Mutating a minibinder against a DUF2478 domain-containing protein

The target was a DUF2478 domain-containing protein from unclassified Betaproteobacteria.

Target sequence: MEGDIMKRKFQLLPGVVQVSLEHGETPVDIVPVLSDAAKLARAKRRQDLLVVSGLGDPATSQAVSTAIEEIYALGAPPPFRIAFVACMLPQYNVYHFAERYAQRFGIVAKVLVSLRDAKDWLGLREDLRSAVVQR

Starting binder sequence: SEEEKLEKKFLKFLEKEVKKNGFSEEQIKTSIEIFKNLFKALMEGDEEAERKAFNLFKELYKSLSESQADVFVMNFSLLYELVKKFKKKQQ

This is the structural model for those sequences.
């Protein structure tokens, strides 16, 4: 049970590993989850992480700092990018800190408030519905 | 009440901070509304107020410069600590 909910939420996208957090409203230990996501990215030749937050307790700044340090220790090749999608303000606050902290390790992090904005920042192509021009 | 006094004092401080840091009249108004809802969310555990605050922030967020976002985040951290201290004092 300890890893099933969190570890099942890895998805492979072009150039990106997507990580979905807190889908079962259980507390999230972000350190092992992000570390595993980064390991998967290396195994599958992806340079980017997309971290999608759900409802529930936000990660602490300490936990996010540790996760960034562990990702760096894996030898993340520059530029390694992490998009954090917040769905509540406490998450945004923590990920805003992570954005600044990651700079110290050559990791490019960005906090965003929607999945669409995060995919745009990562340069992912939108599906056909998103490509339809709004007139 | 003491709760209302804390809120009024914080919101006056917030308005000064955001005005000093170049927020437009629209950004100031939205920031005040966000923080009113954040105060309620933190003080009362009001999930609806938290959702409203975040939805308003999604509108504000795209118009903030990096330095304005830093100001917003600093004030959210300040409010969190003030409410935490207030609740501790009530025990």
């Amino acid at each position: 049970m300890e890893g099933d909910i969190m570890k099942r939420k890895f998805q492979l996208l072009p150039g990106v590993v997507q990580v979905s957090l807190e889908h079962g409203e259980t507390p999230v230990d972000i350190v092992p989850v992000l570390s595993d996501a980064a390991k998967l990215a290396r195994a599958k030749r992806r340079q980017d992480l997309l971290v999608v937050s759900g409802l529930g307790d936000p990660a602490t700044s300490q936990a996010v700092s540790t996760a960034i340090e562990e990702i760096y220790a894996l030898g993340a090749p520059p530029p390694f990018r992490i998009a954090f999608v917040a769905c509540m303000l406490p998450q945004y606050n923590v990920y805003h800190f992570a954005e600044r902290y990651a700079q110290r390790f050559g990791i490019v992090a960005k906090v965003l408030v929607s999945l669409r904005d995060a995919k745009d920042w990562l340069g992912l192509r939108e599906d056909l519905r998103s490509a339809v021009v709004q007139r | 009440s003491e709760e209302e006094k804390l809120e009024k004092k914080f919101l006056k401080f917030l308005e000064k901070e955001v005005k000093k840091n170049g927020f437009s009249e629209e950004q100031i108004k939205t920031s005040i509304e966000i923080f009113k809802n954040l105060f309620k969310a933190l003080m009362e555990g009001d999930e609806e107020a938290e959702r409203k605050a975040f939805n308003l922030f999604k509108e504000l967020y795209k118009s903030l410069s990096e330095s304005q976002a830093d100001v917003f985040v600093m004030n959210f951290s300040l409010l969190y600590e003030l409410v935490k201290k207030f609740k501790k004092k009530q025990q």

All structures and outcomes described here were predicted by a model, and none was measured in an experiment.

The first mutant carried V73H, in the binder's fourth helix, where valine rested against the target's Y92 and H96. Its predicted affinity fell sharply. The model could no longer place the binder reliably, perhaps because a larger, polar ring fitted poorly where a compact hydrophobic group had been.

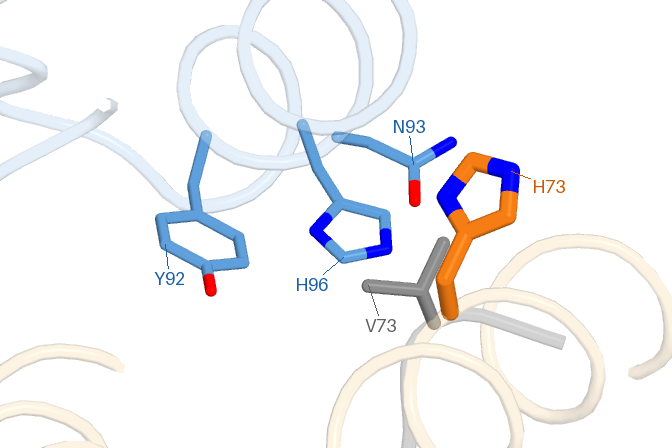
V73H near the target's Y92, N93 and H96, with the old side chain gray, the new one orange and target residues blue. Only one of the repeated predictions is pictured each time, with dashes for its possible hydrogen bonds; the text goes by what most predictions agree on, which may be fewer bonds.

The next mutant combined E66A, V73I and F76Y in the same helix. E66 had grazed the target's R100, and F76 lay against its L89, P90 and N93. Versus the working design, still the starting sequence, this was predicted to be a much weaker binder. I73 and Y76 kept their predecessors' partners, and I73 added N93, but A66 made no lasting contact. Elsewhere, the binder's Y61 lost its hydrogen bond to the backbone of target V111, and its F72 came away from target L89. The added bulk may have shifted the binder, though no single mutation could be blamed.

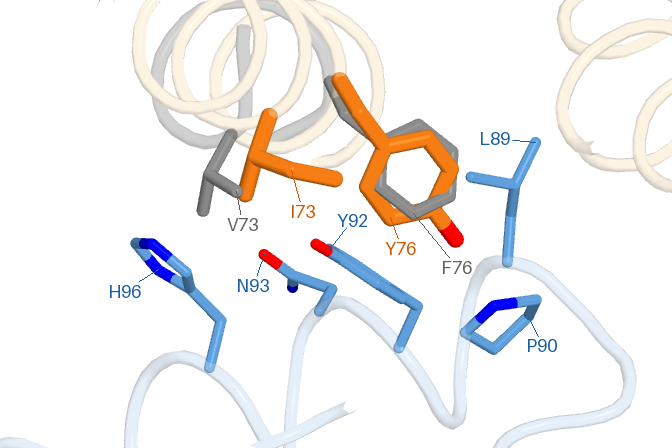
V73I and F76Y with the target's L89, P90, Y92, N93 and H96.

E66I, D70N and F72Y came together. Besides E66 near target R100 and F72 on target L89, they altered D70, which hydrogen-bonded to the target's H96 and formed a salt bridge with R100. The mutations left the binder far weaker in the prediction, with no dependable bound structure. Removing the negative charges beside an arginine was a plausible cause, as was putting a hydroxyl near a leucine.

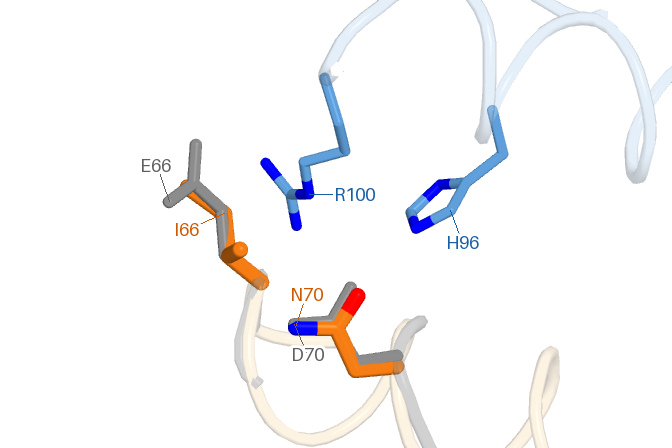
D70N and E66I, overlaid on the earlier pose, with the target's H96 and R100.

F54I changed a third-helix residue whose ring covered the target's C87, M88, L89 and V113. With this mutation, the target was expected to be held much more weakly. No convincing complex emerged. Isoleucine is also hydrophobic, so the reach and flat shape of phenylalanine probably mattered.

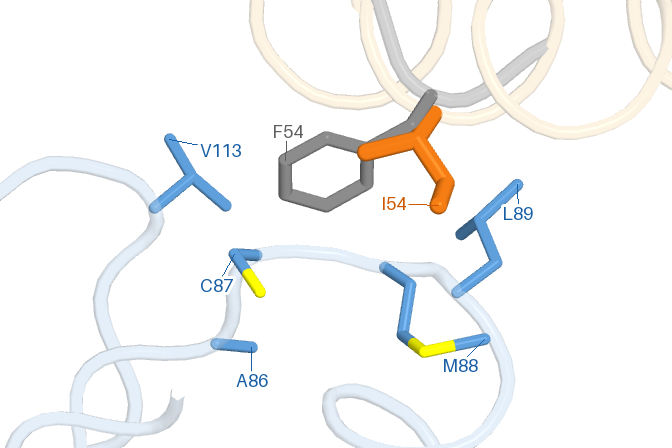
F54I, overlaid on the earlier pose, with the target's A86, C87, M88, L89 and V113.

Another mutant joined I34E, D70Q and F76Y. I34, in the second helix, only brushed target L89, while D70 engaged the target's H96 and R100 and F76 covered L89, P90 and N93. Computed affinity dropped steeply, and the binding position became uncertain. A charge near the leucine, the loss of the salt bridge and the new hydroxyl could each have contributed.

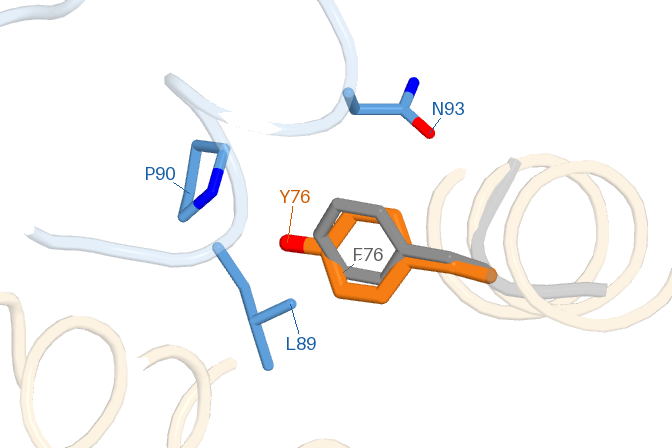
F76Y, overlaid on the earlier pose, with the target's L89, P90 and N93.

F57I replaced a third-helix ring that lay against the target's L89, Y92 and V113. Compared with the working design, the mutant was predicted to bind far more weakly. It had no trustworthy pose. As at position 54, a shorter, branched side chain probably could not span the same hydrophobic surface.

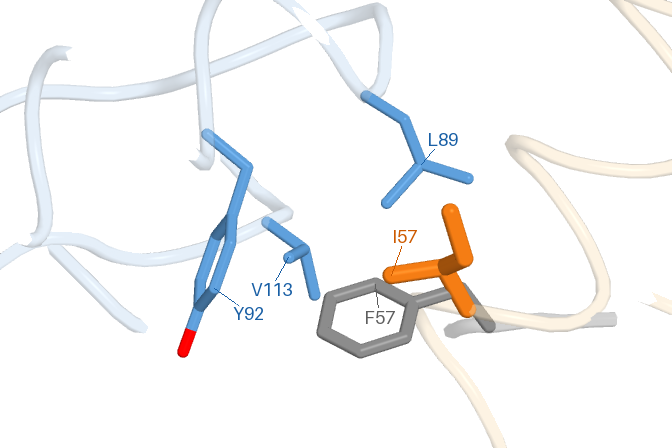
F57I, overlaid on the earlier pose, with the target's L89, Y92 and V113.

S63T changed a third-helix serine that had no consistent contact with the target. It left the binder about equally good in the prediction. Threonine also stayed clear of the target, so its extra methyl group presumably had little to affect. The mutation was not kept.

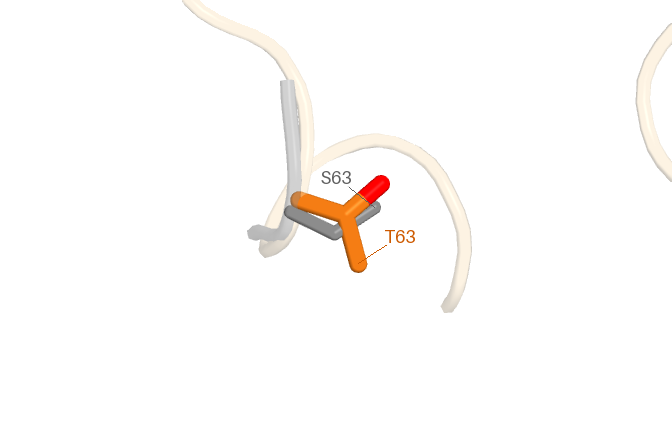
S63T, with no target residue near enough to be shown.

E44N, R51K and S77A were tried as a set. E44 and R51 had no regular target partners, whereas S77, in the fourth helix, hydrogen-bonded to the target's N93. With these mutations, the modelled hold on the target weakened. None of the new residues made a stable contact. Alanine lacks serine's hydroxyl, so the missing hydrogen bond was the likeliest explanation, although S77A was not tested alone.

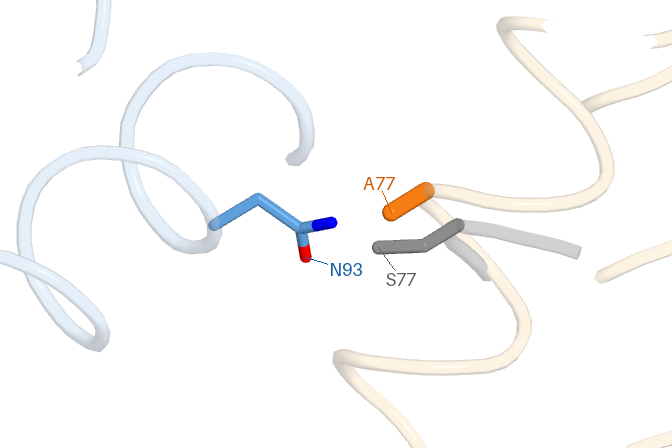
S77A beside the target's N93.

The following mutant carried A53M, F54K and F76Y. A53 lightly touched target L89, which the rings of F54 and F76 also covered. Predicted affinity decreased greatly, and the model found no reliable way to dock the binder. A charged lysine on this hydrophobic patch was probably costly, and methionine may have added crowding.

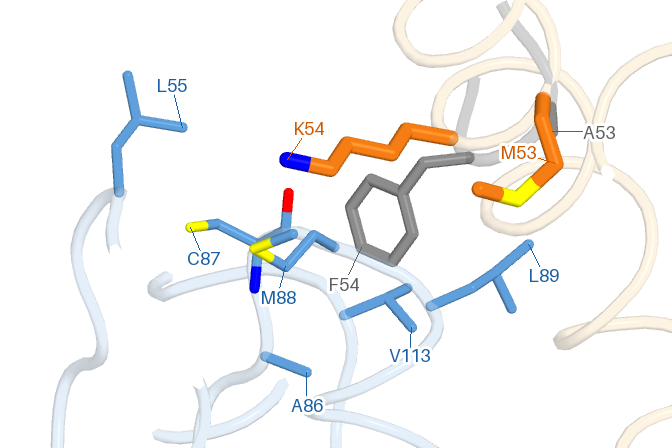
F54K and A53M, overlaid on the earlier pose, with target residues including C87, M88, L89 and V113.

E50Q, Y61V and Y80Q were introduced together. In the third helix, E50 leaned on the target's M88, and Y61 lay against its Y92 and V113 while hydrogen-bonding to the V111 backbone. Y80, in the fourth helix, had no persistent contact. Versus the working design, this mutant was predicted to be the stronger binder. V61 kept the packing without the hydrogen bond, Q50 now only skimmed M88, and Q80 just reached target N93. The binder's unchanged E66 gained a salt bridge with target K110. The smaller valine may have let the surfaces settle differently, but the credit could not be divided. The mutant became the working design.

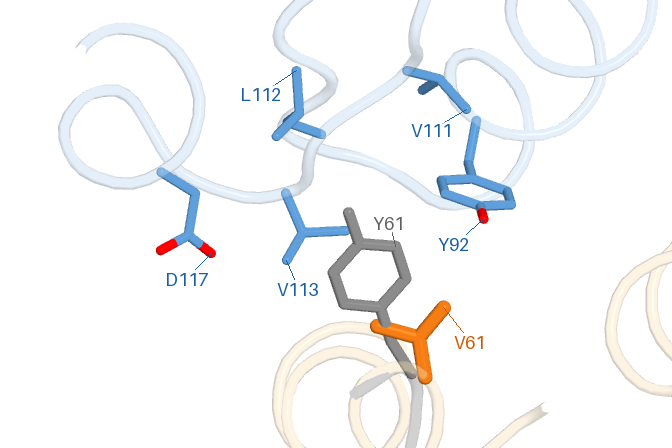
Y61V with the target's Y92, V111, L112, V113 and D117.

On that background came F54L, D70E and F76Y. F54 now touched the target's A86 as well as its earlier partners, D70 still held H96 and R100, and F76 still covered L89, P90 and N93. The set left a much weaker predicted binder, whose placement was unclear. Each substitution looked conservative, but leucine lacks a ring, glutamate holds its charge farther out and tyrosine adds a polar tip. Any of these could have spoiled the fit.

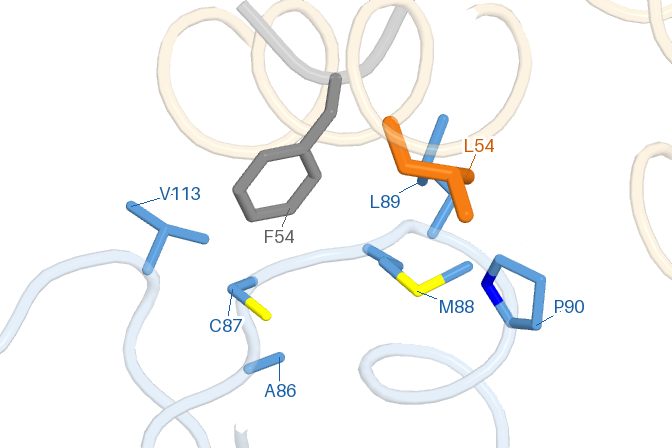
F54L, overlaid on the earlier pose, with the target's A86, C87, M88, L89, P90 and V113.

F54P, D70E and F76L altered the same positions, the rings on target L89 and the aspartate paired with target R100. With them, the target was expected to be held far more loosely. No credible pose remained. Both rings were gone, and proline, which cannot donate a backbone hydrogen bond, may also have distorted the third helix.

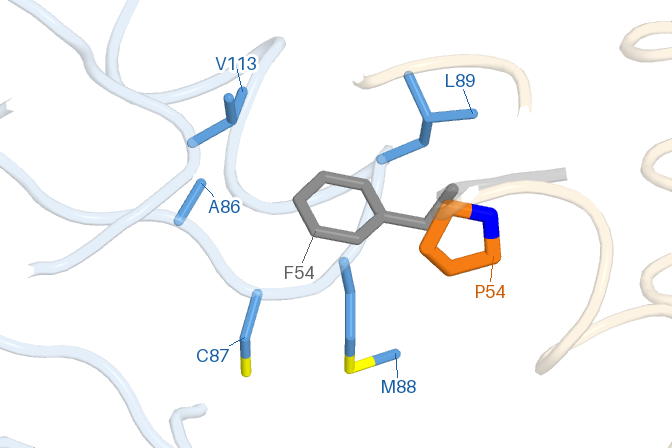
F54P, overlaid on the earlier pose, with the target's A86, C87, M88, L89 and V113.

A69K changed a fourth-helix alanine that made only glancing contact with the target's H96. Predicted affinity increased. The new lysine sat near the target's K110, where like charges would ordinarily repel, so the contacts did not explain the gain. A69K joined the working design.

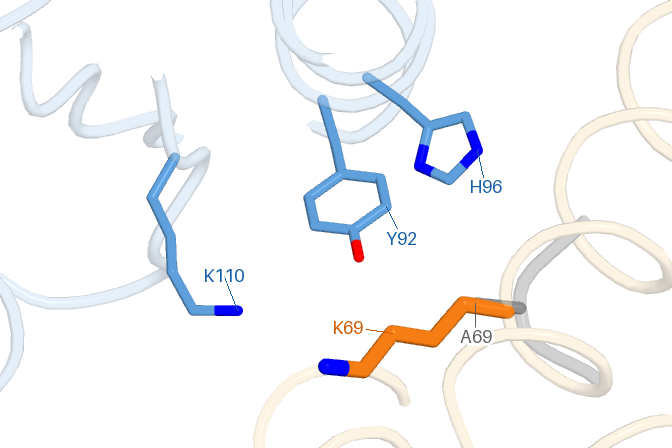
A69K with the target's Y92, H96 and K110.

V73H was then tried on this design, in which valine lay against the target's Y92, N93 and H96 and hydrogen-bonded to N93 through its backbone. Versus the working design, the mutant was predicted to be the weaker binder. This time a pose survived, with histidine touching the same residues and hydrogen-bonding to N93, but the binder's V61 lost contact with target V113. The bulkier ring may have nudged the binder away.

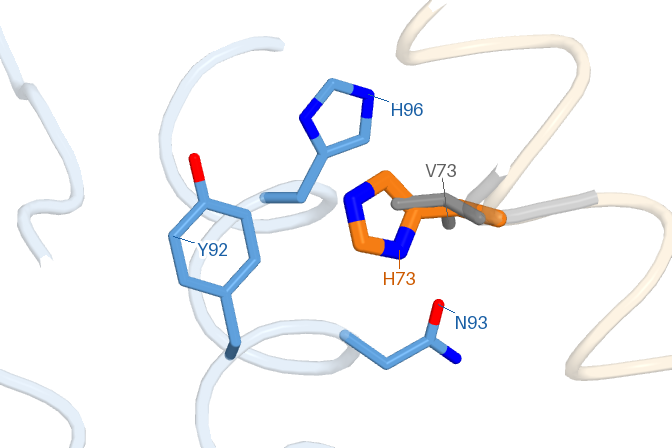
V73H with the target's Y92, N93 and H96.

F54M, F72A and F76L each replaced a phenylalanine that touched target L89. They left the binder far weaker by prediction, with no well-defined complex. Smaller or more flexible side chains probably could not enclose the leucine as the rings had.

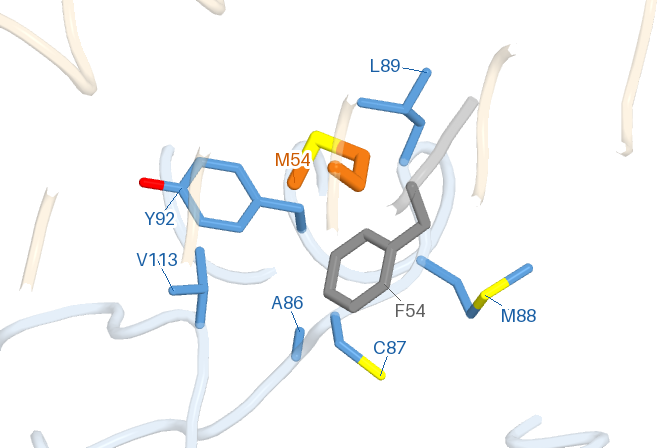
F54M with the target's A86, C87, M88, L89, Y92 and V113.

K58Q changed a third-helix lysine that rested on the target's V113. With it, the target was expected to be held about equally tightly. Glutamine preserved that packing and added a hydrogen bond to the V113 backbone, which perhaps only replaced one to water. The working design kept its lysine.

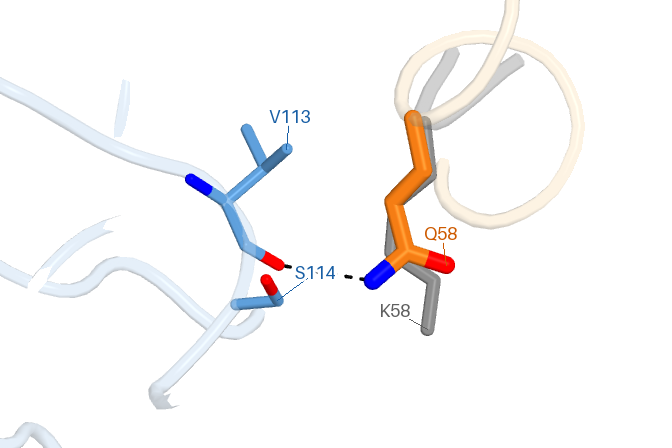
K58Q with the target's V113 and S114.

The best design overall carried E50Q, Y61V, A69K and Y80Q. It was predicted to bind far better than the starting sequence, and its interface was modelled with confidence.

Final binder sequence: SEEEKLEKKFLKFLEKEVKKNGFSEEQIKTSIEIFKNLFKALMEGDEEAQRKAFNLFKELVKSLSESQKDVFVMNFSLLQELVKKFKKKQQ

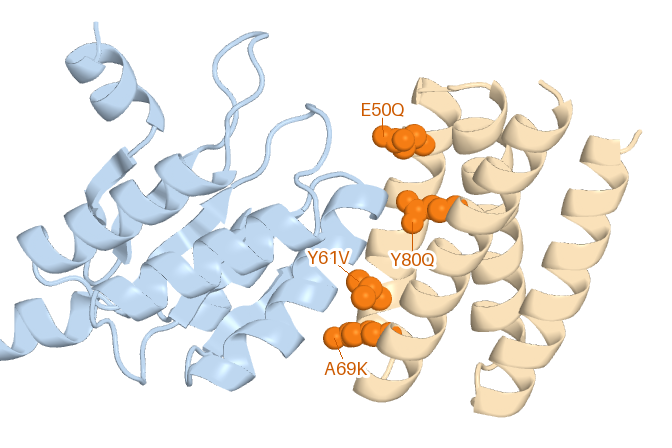
The final complex, with the target pale blue, the binder pale orange and the side chains that differ from the start as orange spheres.

The predictions favored a binder that surrounded the target's L89 with hydrophobic side chains, namely L38, F54, F57, F72 and F76, with F54 and F57 also reaching target V113. The case for phenylalanine was clearest at 54 and 57, where isoleucine alone was very damaging. F72 and F76 were changed only alongside other residues, but all those mutants fared much worse. Compact valine was preferred to histidine at 73, against the target's Y92, N93 and H96, and valine at 61 was part of a favorable set.

Around that core, the predictions favored keeping D70 for the target's H96 and R100, E66 for its R100 and K110, and S77 for its N93, though none was tested in isolation. Lysine was preferred to alanine at 69 for unclear reasons, and positions 58 and 63 tolerated the polar replacements tried. The changes to avoid, on these predictions, were shrinking the rings, adding charge or hydroxyl groups around target L89, and accepting extra bulk at 73 in exchange for a side-chain hydrogen bond.